Researcher: The target is a bis(5'-nucleosidyl)-tetraphosphatase from Bacilli: MVDCIFCTKIKSKDILVETENYFVVLDTDPIQVGHLLIISKKHYKNMIEIPEHELLELIKLEKKIMTIFEEKFNVLGVSIIQNNGKVMETGTHFHAHLIPRYSHDNFWDNQKVVHSILDITLLKKELQK

The starting binder is an antibody Fv: VH: DVQLQESGPSLVKPSQTLSLTCSVTGDSISRGAWSWIRKFPGNRLEYMGYVAAFDLTFYNPSLKSRISITRDTSKNQYYLDLNSVTTEDTATYYCANLDDAYWGQGTLVTVSA VL: DIVLTQSPATLSVTPGNSVSLSCRASQSVSNYLHWYQQKSHESPRLLIKAASERASGIPSRFSGSGSGTDFTLSINSVETEDFGMYFCQQSYGSPKTFGGGTKLEIK

Predicted starting complex, target first:
């Protein structure tokens, strides 16, 4: 897509890892030092669109990277975050954030969430079908 | 210019292992996915699998128990091993990077007693 | 496996005429359908990527169209160098698969 920065603006020099269906780059606006993006080569807007074999490839790649963080660096762990659907930033496509985590990093404490309404009774019913 | 070159035996006996090497020049195999594809007599093409970063692999399920694809980034080479071959494995074998459209010349491997 | 059915199997054409080659997928591959040319004793050459994008160095007489399950490769004003095999290939489903090919030959 010509208006997607992940389709058009990924430069070879910035790619740290490349697999069949994914690129790995440093986030240019990191939440923490070492914040990585795993970006799909195909223009997906939601993980629901992604074929199972590509999802398996993603999980394998995430496991390899998490292993590197935990074995070679002094991190508490890694948070993996992906936005799916219209919440994803305009001008991008499917990507997973891999964020190294540390004690007292205040990652969750600094979220300013405006609460919305959701019918939990209906949600429970739909999940049990 | 990127070049891929297959090498290995042109004749393999049934039940043996077919082993091929792809030598890559002009680009590094440490990035991307590096594939093997074969063409049977009669022009049927079959995707066999790839090896990629962290030695991640994919194998066509039709070959899963017989195929291994490995790499040596220090030599800039990747390899195909196909076990327990039969005459039905007679084909021209290509190494390829499909994403960048690089193909080797192909090497004919005949499986015959 | 996603089956790609190419038609016709053989297409005879006089140089200068235009042709269309068909590739039909057994299920949607979105636009992840690619076209290759393979001449005798050569490796495959990518012509069209992602249904409609000409590969670098491919003459403008080659064009691709379609999405989902039905795809077409068009060659306007066939030249003598265009004779050979043409394959479609999908990269959406697992495994990747190729069509059976269309042989383009001189009439």

How does it sit?

Modeller: The structures and binding changes here are all computed, not measured. Numbering is sequential along each chain; HC and LC mark the antibody's heavy and light chain residues, and unmarked residues are the target's. The first HC loop lies along Ser12 to Glu18, while HC Phe54 and HC Leu56 meet a helix running through Lys60 to Ile68. LC Tyr32 rests on Lys42, and LC Lys96 forms a salt bridge with Glu20.

Researcher: HC Leu56 packs against Lys60. What does HC Leu56→Trp do?

Modeller: It is expected to enhance affinity, and becomes the best design so far. Tryptophan keeps Lys60 and reaches Thr19 and Leu61, so its broad ring probably buries more nonpolar surface.

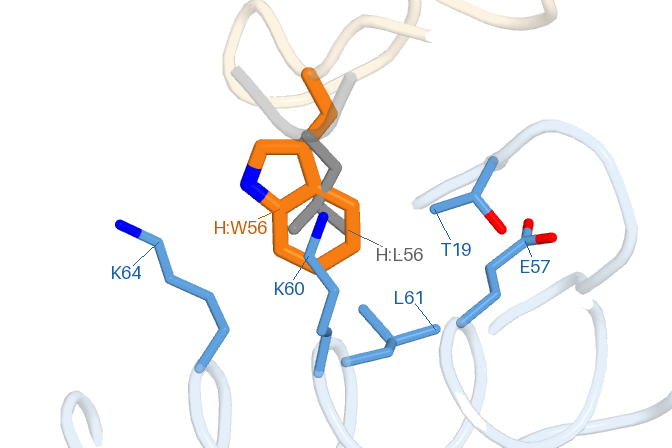
HC Leu56→Trp beside Thr19, Lys60 and Leu61, with the old side chain gray, the new one orange and target residues blue. The close-ups each come from a single predicted structure, whose polar contacts are dashed; the text follows the consensus of the predictions, so the two can differ.

Researcher: What about HC Gly32→Ser + HC Ala52→Asp + LC Tyr32→Arg? The glycine grazes Glu18, the alanine has no steady contact, and the tyrosine rests on Lys42 and Tyr44.

Modeller: A large predicted loss, with no reliable pose. Arginine near Lys42, or aspartate near the target's glutamates, could be repelled, but their effects cannot be separated.

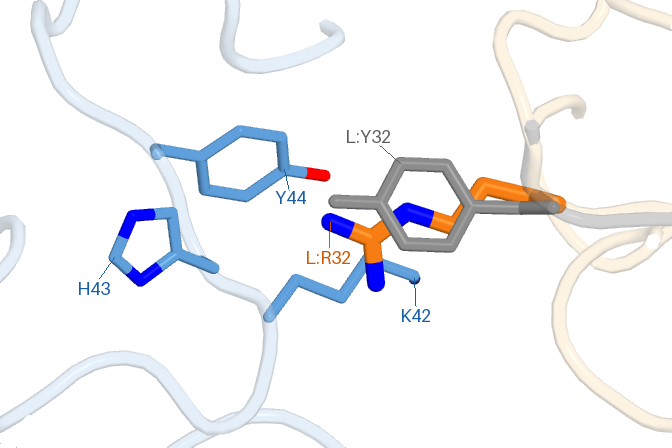
LC Tyr32→Arg, overlaid on the earlier pose, near Lys42, His43 and Tyr44.

Researcher: And HC Ala53→Ser + LC Tyr92→Trp? The alanine skims Val17 to Thr19; the tyrosine touches Pro51 and hydrogen-bonds to Glu49's backbone.

Modeller: This mutant is expected to reduce affinity. Serine bonds to Glu18's backbone, and tryptophan meets Tyr44, Pro51 and His53. Losing the Glu49 bond and LC Tyr32's contact with Tyr44 may outweigh those additions.

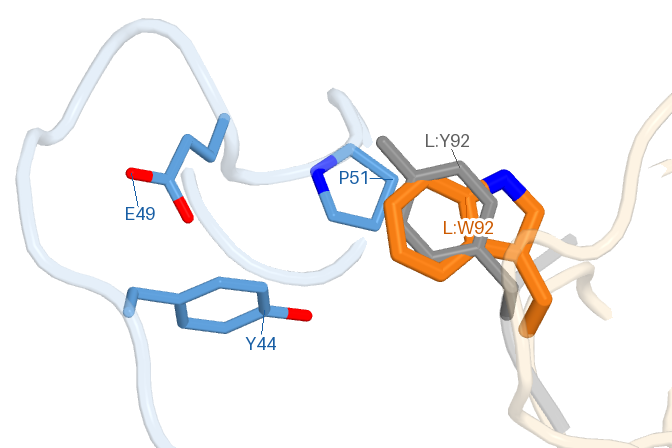
LC Tyr92→Trp with Tyr44, Glu49 and Pro51.

Researcher: Suppose that tyrosine changes along with its neighbour, which brushes His53: LC Tyr92→Ser + LC Gly93→Thr.

Modeller: Predicted affinity falls sharply, and no dependable pose emerges. Removing the ring or stiffening the loop could be responsible.

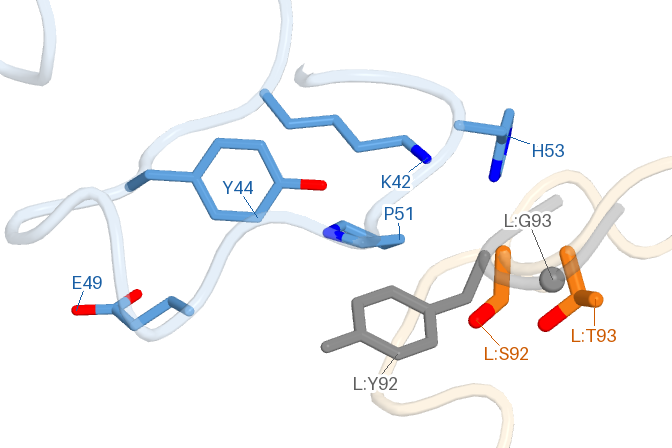
LC Tyr92→Ser + LC Gly93→Thr near Lys42, Pro51 and His53.

Researcher: HC Phe54 lies against Val17, Leu61 and Lys64, and LC Tyr92 against Pro51. How does HC Phe54→Ser + LC Tyr92→Glu fare?

Modeller: The predicted loss is large, and the placement is uncertain. Both rings give way to polar groups, which probably sacrifices hydrophobic packing.

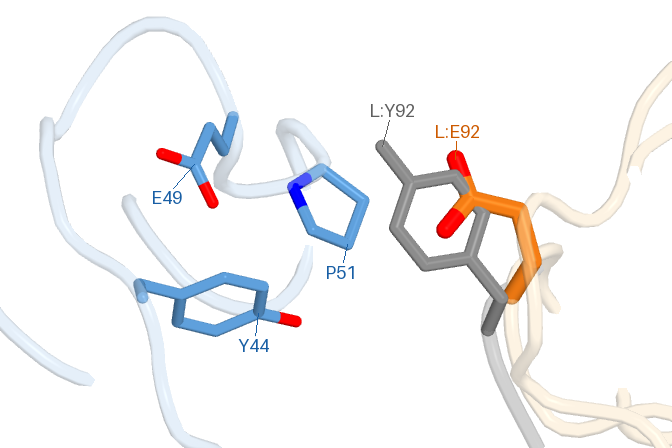
LC Tyr92→Glu, overlaid on the earlier pose, near Tyr44, Glu49 and Pro51.

Researcher: What of HC Arg31→Phe + LC Lys96→Glu? The arginine bonds to Ser12's backbone, and the lysine pairs with Glu20.

Modeller: It is expected to reduce affinity greatly, with no trustworthy pose. Phenylalanine's side chain cannot donate that bond, and glutamate would likely repel Glu20.

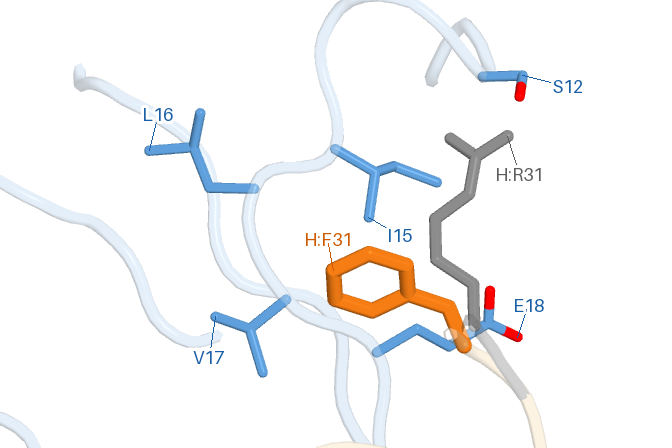
HC Arg31→Phe, overlaid on the earlier pose, beside Ser12, Ile15 and Leu16.

Researcher: Consider HC Gly32→Arg + HC Tyr50→His + HC Asp100→Gly. The glycine grazes Glu18, the tyrosine packs against Glu20, and the aspartate has no steady partner.

Modeller: A predicted gain, making this the best design so far. The pose shifts. The new arginine forms a salt bridge with Glu18, bonds to Ser12 and lies against Ile15, while HC Arg31 and HC Ala33 gain backbone bonds to Glu18. Histidine stays on Glu20, and the new glycine has no steady contact. Better charge matching plausibly helps, though no single change can take the credit.

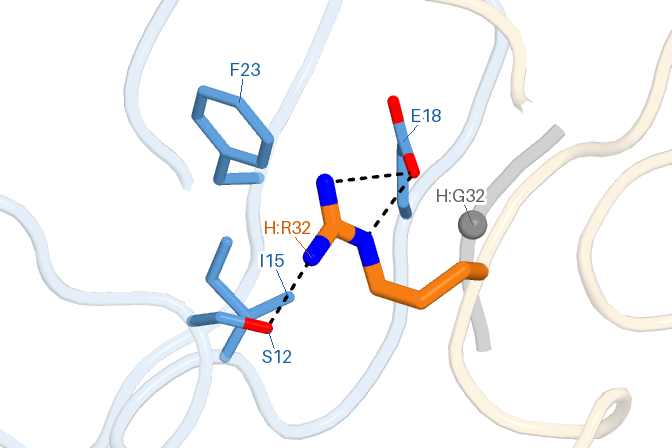
HC Gly32→Arg with Ser12, Ile15 and Glu18, the old binder overlaid on the new pose.

Researcher: LC Ser91 now only brushes Lys42, and LC Ser94 has no steady contact. What does LC Ser91→Met + LC Ser94→Gly give?

Modeller: It is expected to enhance affinity and takes over as the best design so far. Methionine only skims Lys42, and glycine Glu20, but LC Lys96 regains its salt bridge with Glu20, absent from the preceding design. The benefit may be indirect, through the loop's shape.

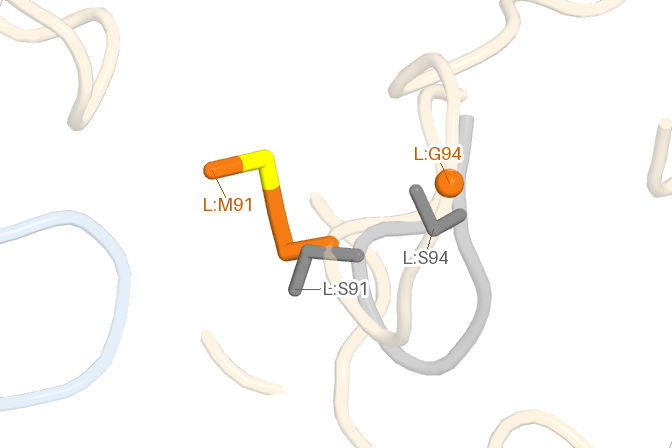
LC Ser91→Met + LC Ser94→Gly, with no target residue near enough to draw.

Researcher: How about HC Ser30→Trp + HC Arg31→Asn + LC Tyr32→Lys? The serine grazes Val17, the arginine bonds to the backbones of Ser12 and Ile15, and the tyrosine contacts Lys42 and His43.

Modeller: A predicted loss. Tryptophan hardly reaches Leu16, asparagine bonds to Leu16's backbone, and lysine to Lys41's. HC Arg32 loses its Glu18 salt bridge, which may cost more than the new bonds supply.

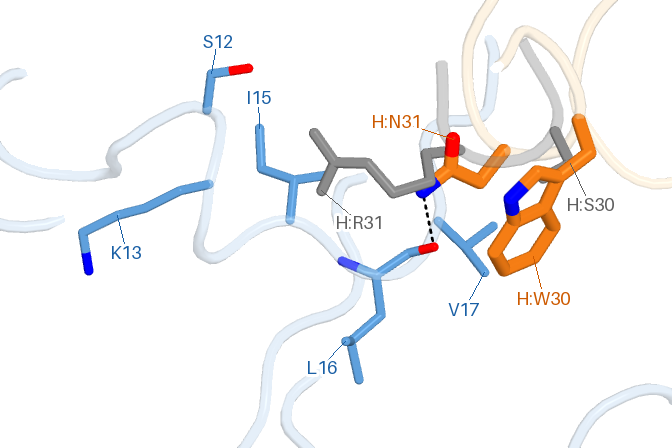
HC Ser30→Trp + HC Arg31→Asn near Ser12, Ile15 and Leu16.

Researcher: And HC Arg31→Phe + HC Arg32→Gly + HC His50→Tyr? The arginines engage Ser12, Ile15 and Glu18, and the histidine touches Glu20.

Modeller: Expected affinity drops steeply. Phenylalanine settles on Leu16 and tyrosine bonds to Glu20, but the Ser12 and Ile15 bonds and the Glu18 salt bridge vanish. That polar network seems hard to replace.

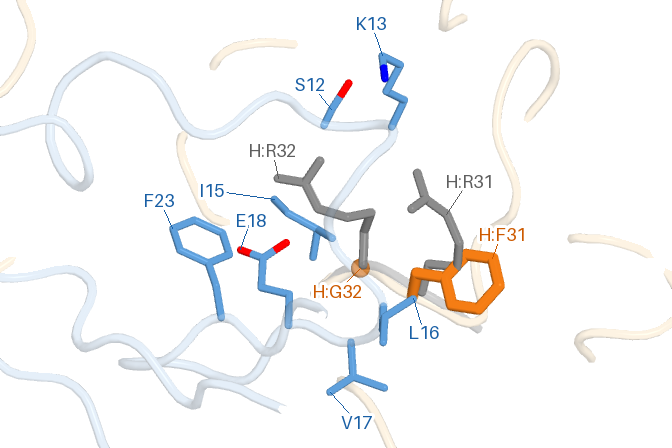
HC Arg31→Phe + HC Arg32→Gly with Ser12, Ile15, Leu16 and Glu18.

Researcher: LC Tyr92 now bonds to Lys42 through its backbone. What does LC Tyr92→Phe do?

Modeller: Predicted affinity is essentially unchanged, so the tyrosine stays. The backbone bond persists, suggesting that the hydroxyl is dispensable in this pose.

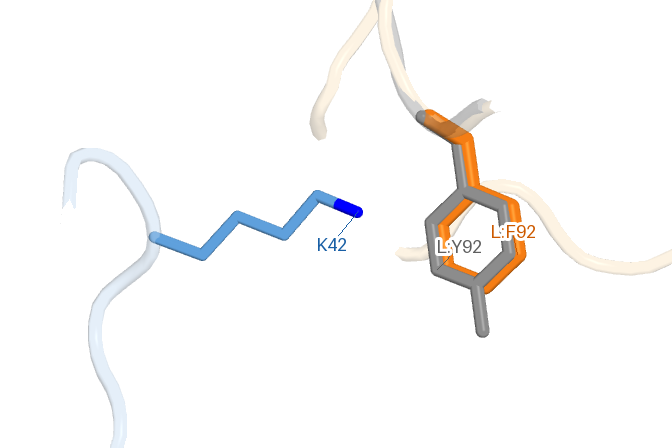
LC Tyr92→Phe beside Lys42.

Researcher: What about HC Phe54→Gly + HC Leu98→Arg? The phenylalanine packs against Leu61, Lys64 and Ile68; the leucine skims Glu18 to Glu20 and Lys41.

Modeller: A large predicted loss, without a convincing pose. Glycine would leave the helix patch bare, and arginine might crowd the interface or repel Lys41.

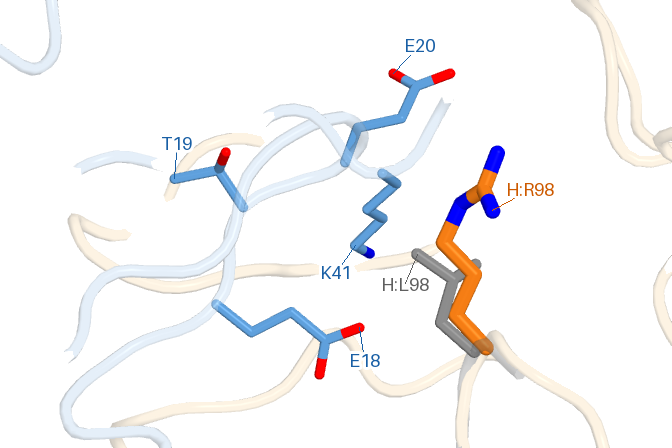
HC Leu98→Arg, overlaid on the earlier pose, near Glu18, Glu20 and Lys41.

Researcher: Take LC Tyr92→Asn + LC Gly94→Leu, where the tyrosine's backbone bonds to Lys42 and the glycine brushes Glu20.

Modeller: This is expected to reduce affinity. Asparagine adds a bond to Lys42 and leucine presses against Glu20, but LC Lys96's salt bridge disappears. Trading a charge pair for greasy contact with an acid is probably unfavorable.

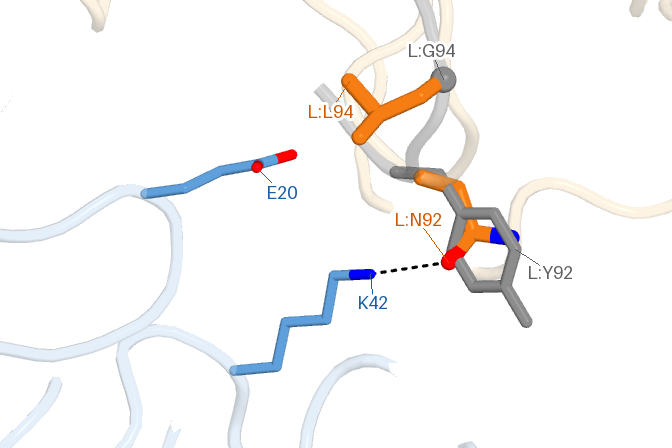
LC Tyr92→Asn + LC Gly94→Leu with Glu20 and Lys42.

Researcher: What if that glycine change accompanies one at the ring on Leu61, Lys64 and Ile68, as HC Phe54→Tyr + LC Gly94→Leu?

Modeller: The result is a predicted loss. Leucine again meets Glu20, and tyrosine keeps only Lys64. Its hydroxyl may suit the nonpolar patch poorly, though the leucine could share the blame.

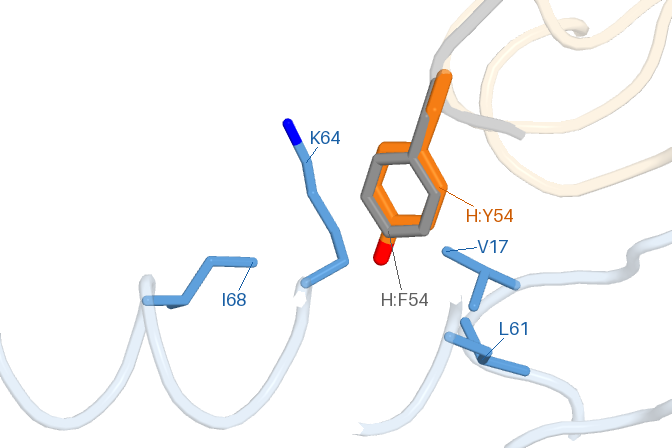
HC Phe54→Tyr with Val17, Leu61, Lys64 and Ile68.

Researcher: And HC Arg31→Lys + HC Phe54→Tyr + LC Lys96→Tyr? The old residues hold the Ser12 and Ile15 backbones, the helix patch and Glu20, respectively.

Modeller: Affinity is expected to fall. The new lysine rests on Leu16 without those bonds, HC Tyr54 again keeps only Lys64, and LC Tyr96 scarcely reaches Glu20. Positive charge alone apparently cannot reproduce arginine's bonding.

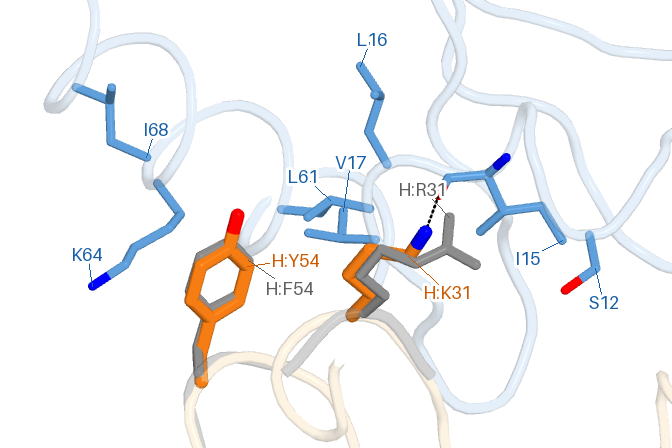
HC Arg31→Lys + HC Phe54→Tyr near Ser12, Leu16, Leu61 and Lys64.

Researcher: How does HC His50→Tyr + HC Leu98→Pro + LC Lys96→Leu fare? Histidine and lysine both contact Glu20, and the old leucine skims Glu18 to Glu20 and Lys41.

Modeller: It is expected to reduce affinity greatly. Tyrosine bonds to Glu20, but LC Leu96 has no steady contact and proline only grazes Glu18. The missing salt bridge, and perhaps a distorted loop, could explain it.

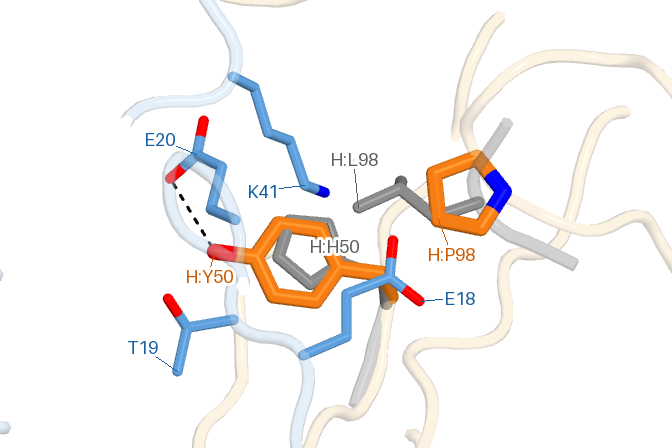
HC His50→Tyr + HC Leu98→Pro with Glu18, Glu20 and Lys41.

Researcher: Which design is best overall?

Modeller: The one carrying HC Gly32→Arg + HC Tyr50→His + HC Leu56→Trp + HC Asp100→Gly + LC Ser91→Met + LC Ser94→Gly. It shows a large predicted gain over the start, with a confidently modelled interface.

Its sequences are: VH: DVQLQESGPSLVKPSQTLSLTCSVTGDSISRRAWSWIRKFPGNRLEYMGHVAAFDWTFYNPSLKSRISITRDTSKNQYYLDLNSVTTEDTATYYCANLDGAYWGQGTLVTVSA VL: DIVLTQSPATLSVTPGNSVSLSCRASQSVSNYLHWYQQKSHESPRLLIKAASERASGIPSRFSGSGSGTDFTLSINSVETEDFGMYFCQQMYGGPKTFGGGTKLEIK

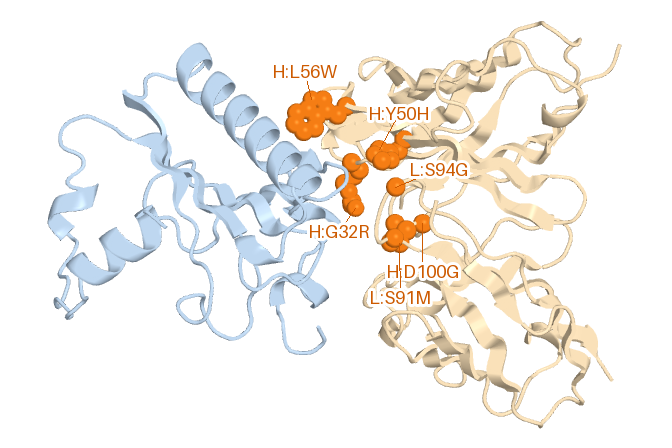
The final complex, with the target pale blue, the binder pale orange and side chains that differ from the start as orange spheres.

Researcher: So what does this target want from a binder?

Modeller: The predictions favor arginines at HC 31 and HC 32, bonding to Ser12 and Ile15 and pairing with Glu18, and lysine at LC 96 for Glu20. On the helix they favor phenylalanine at HC 54 and tryptophan at HC 56. Near Lys42 they favor tyrosine at LC 32 and tyrosine or phenylalanine at LC 92, with glycine at LC 94.

They argue against small or polar residues at HC 54, bulk at LC 94, arginine or proline at HC 98, and giving up either salt bridge. Most of these preferences come from combined changes, so the individual assignments remain inferences.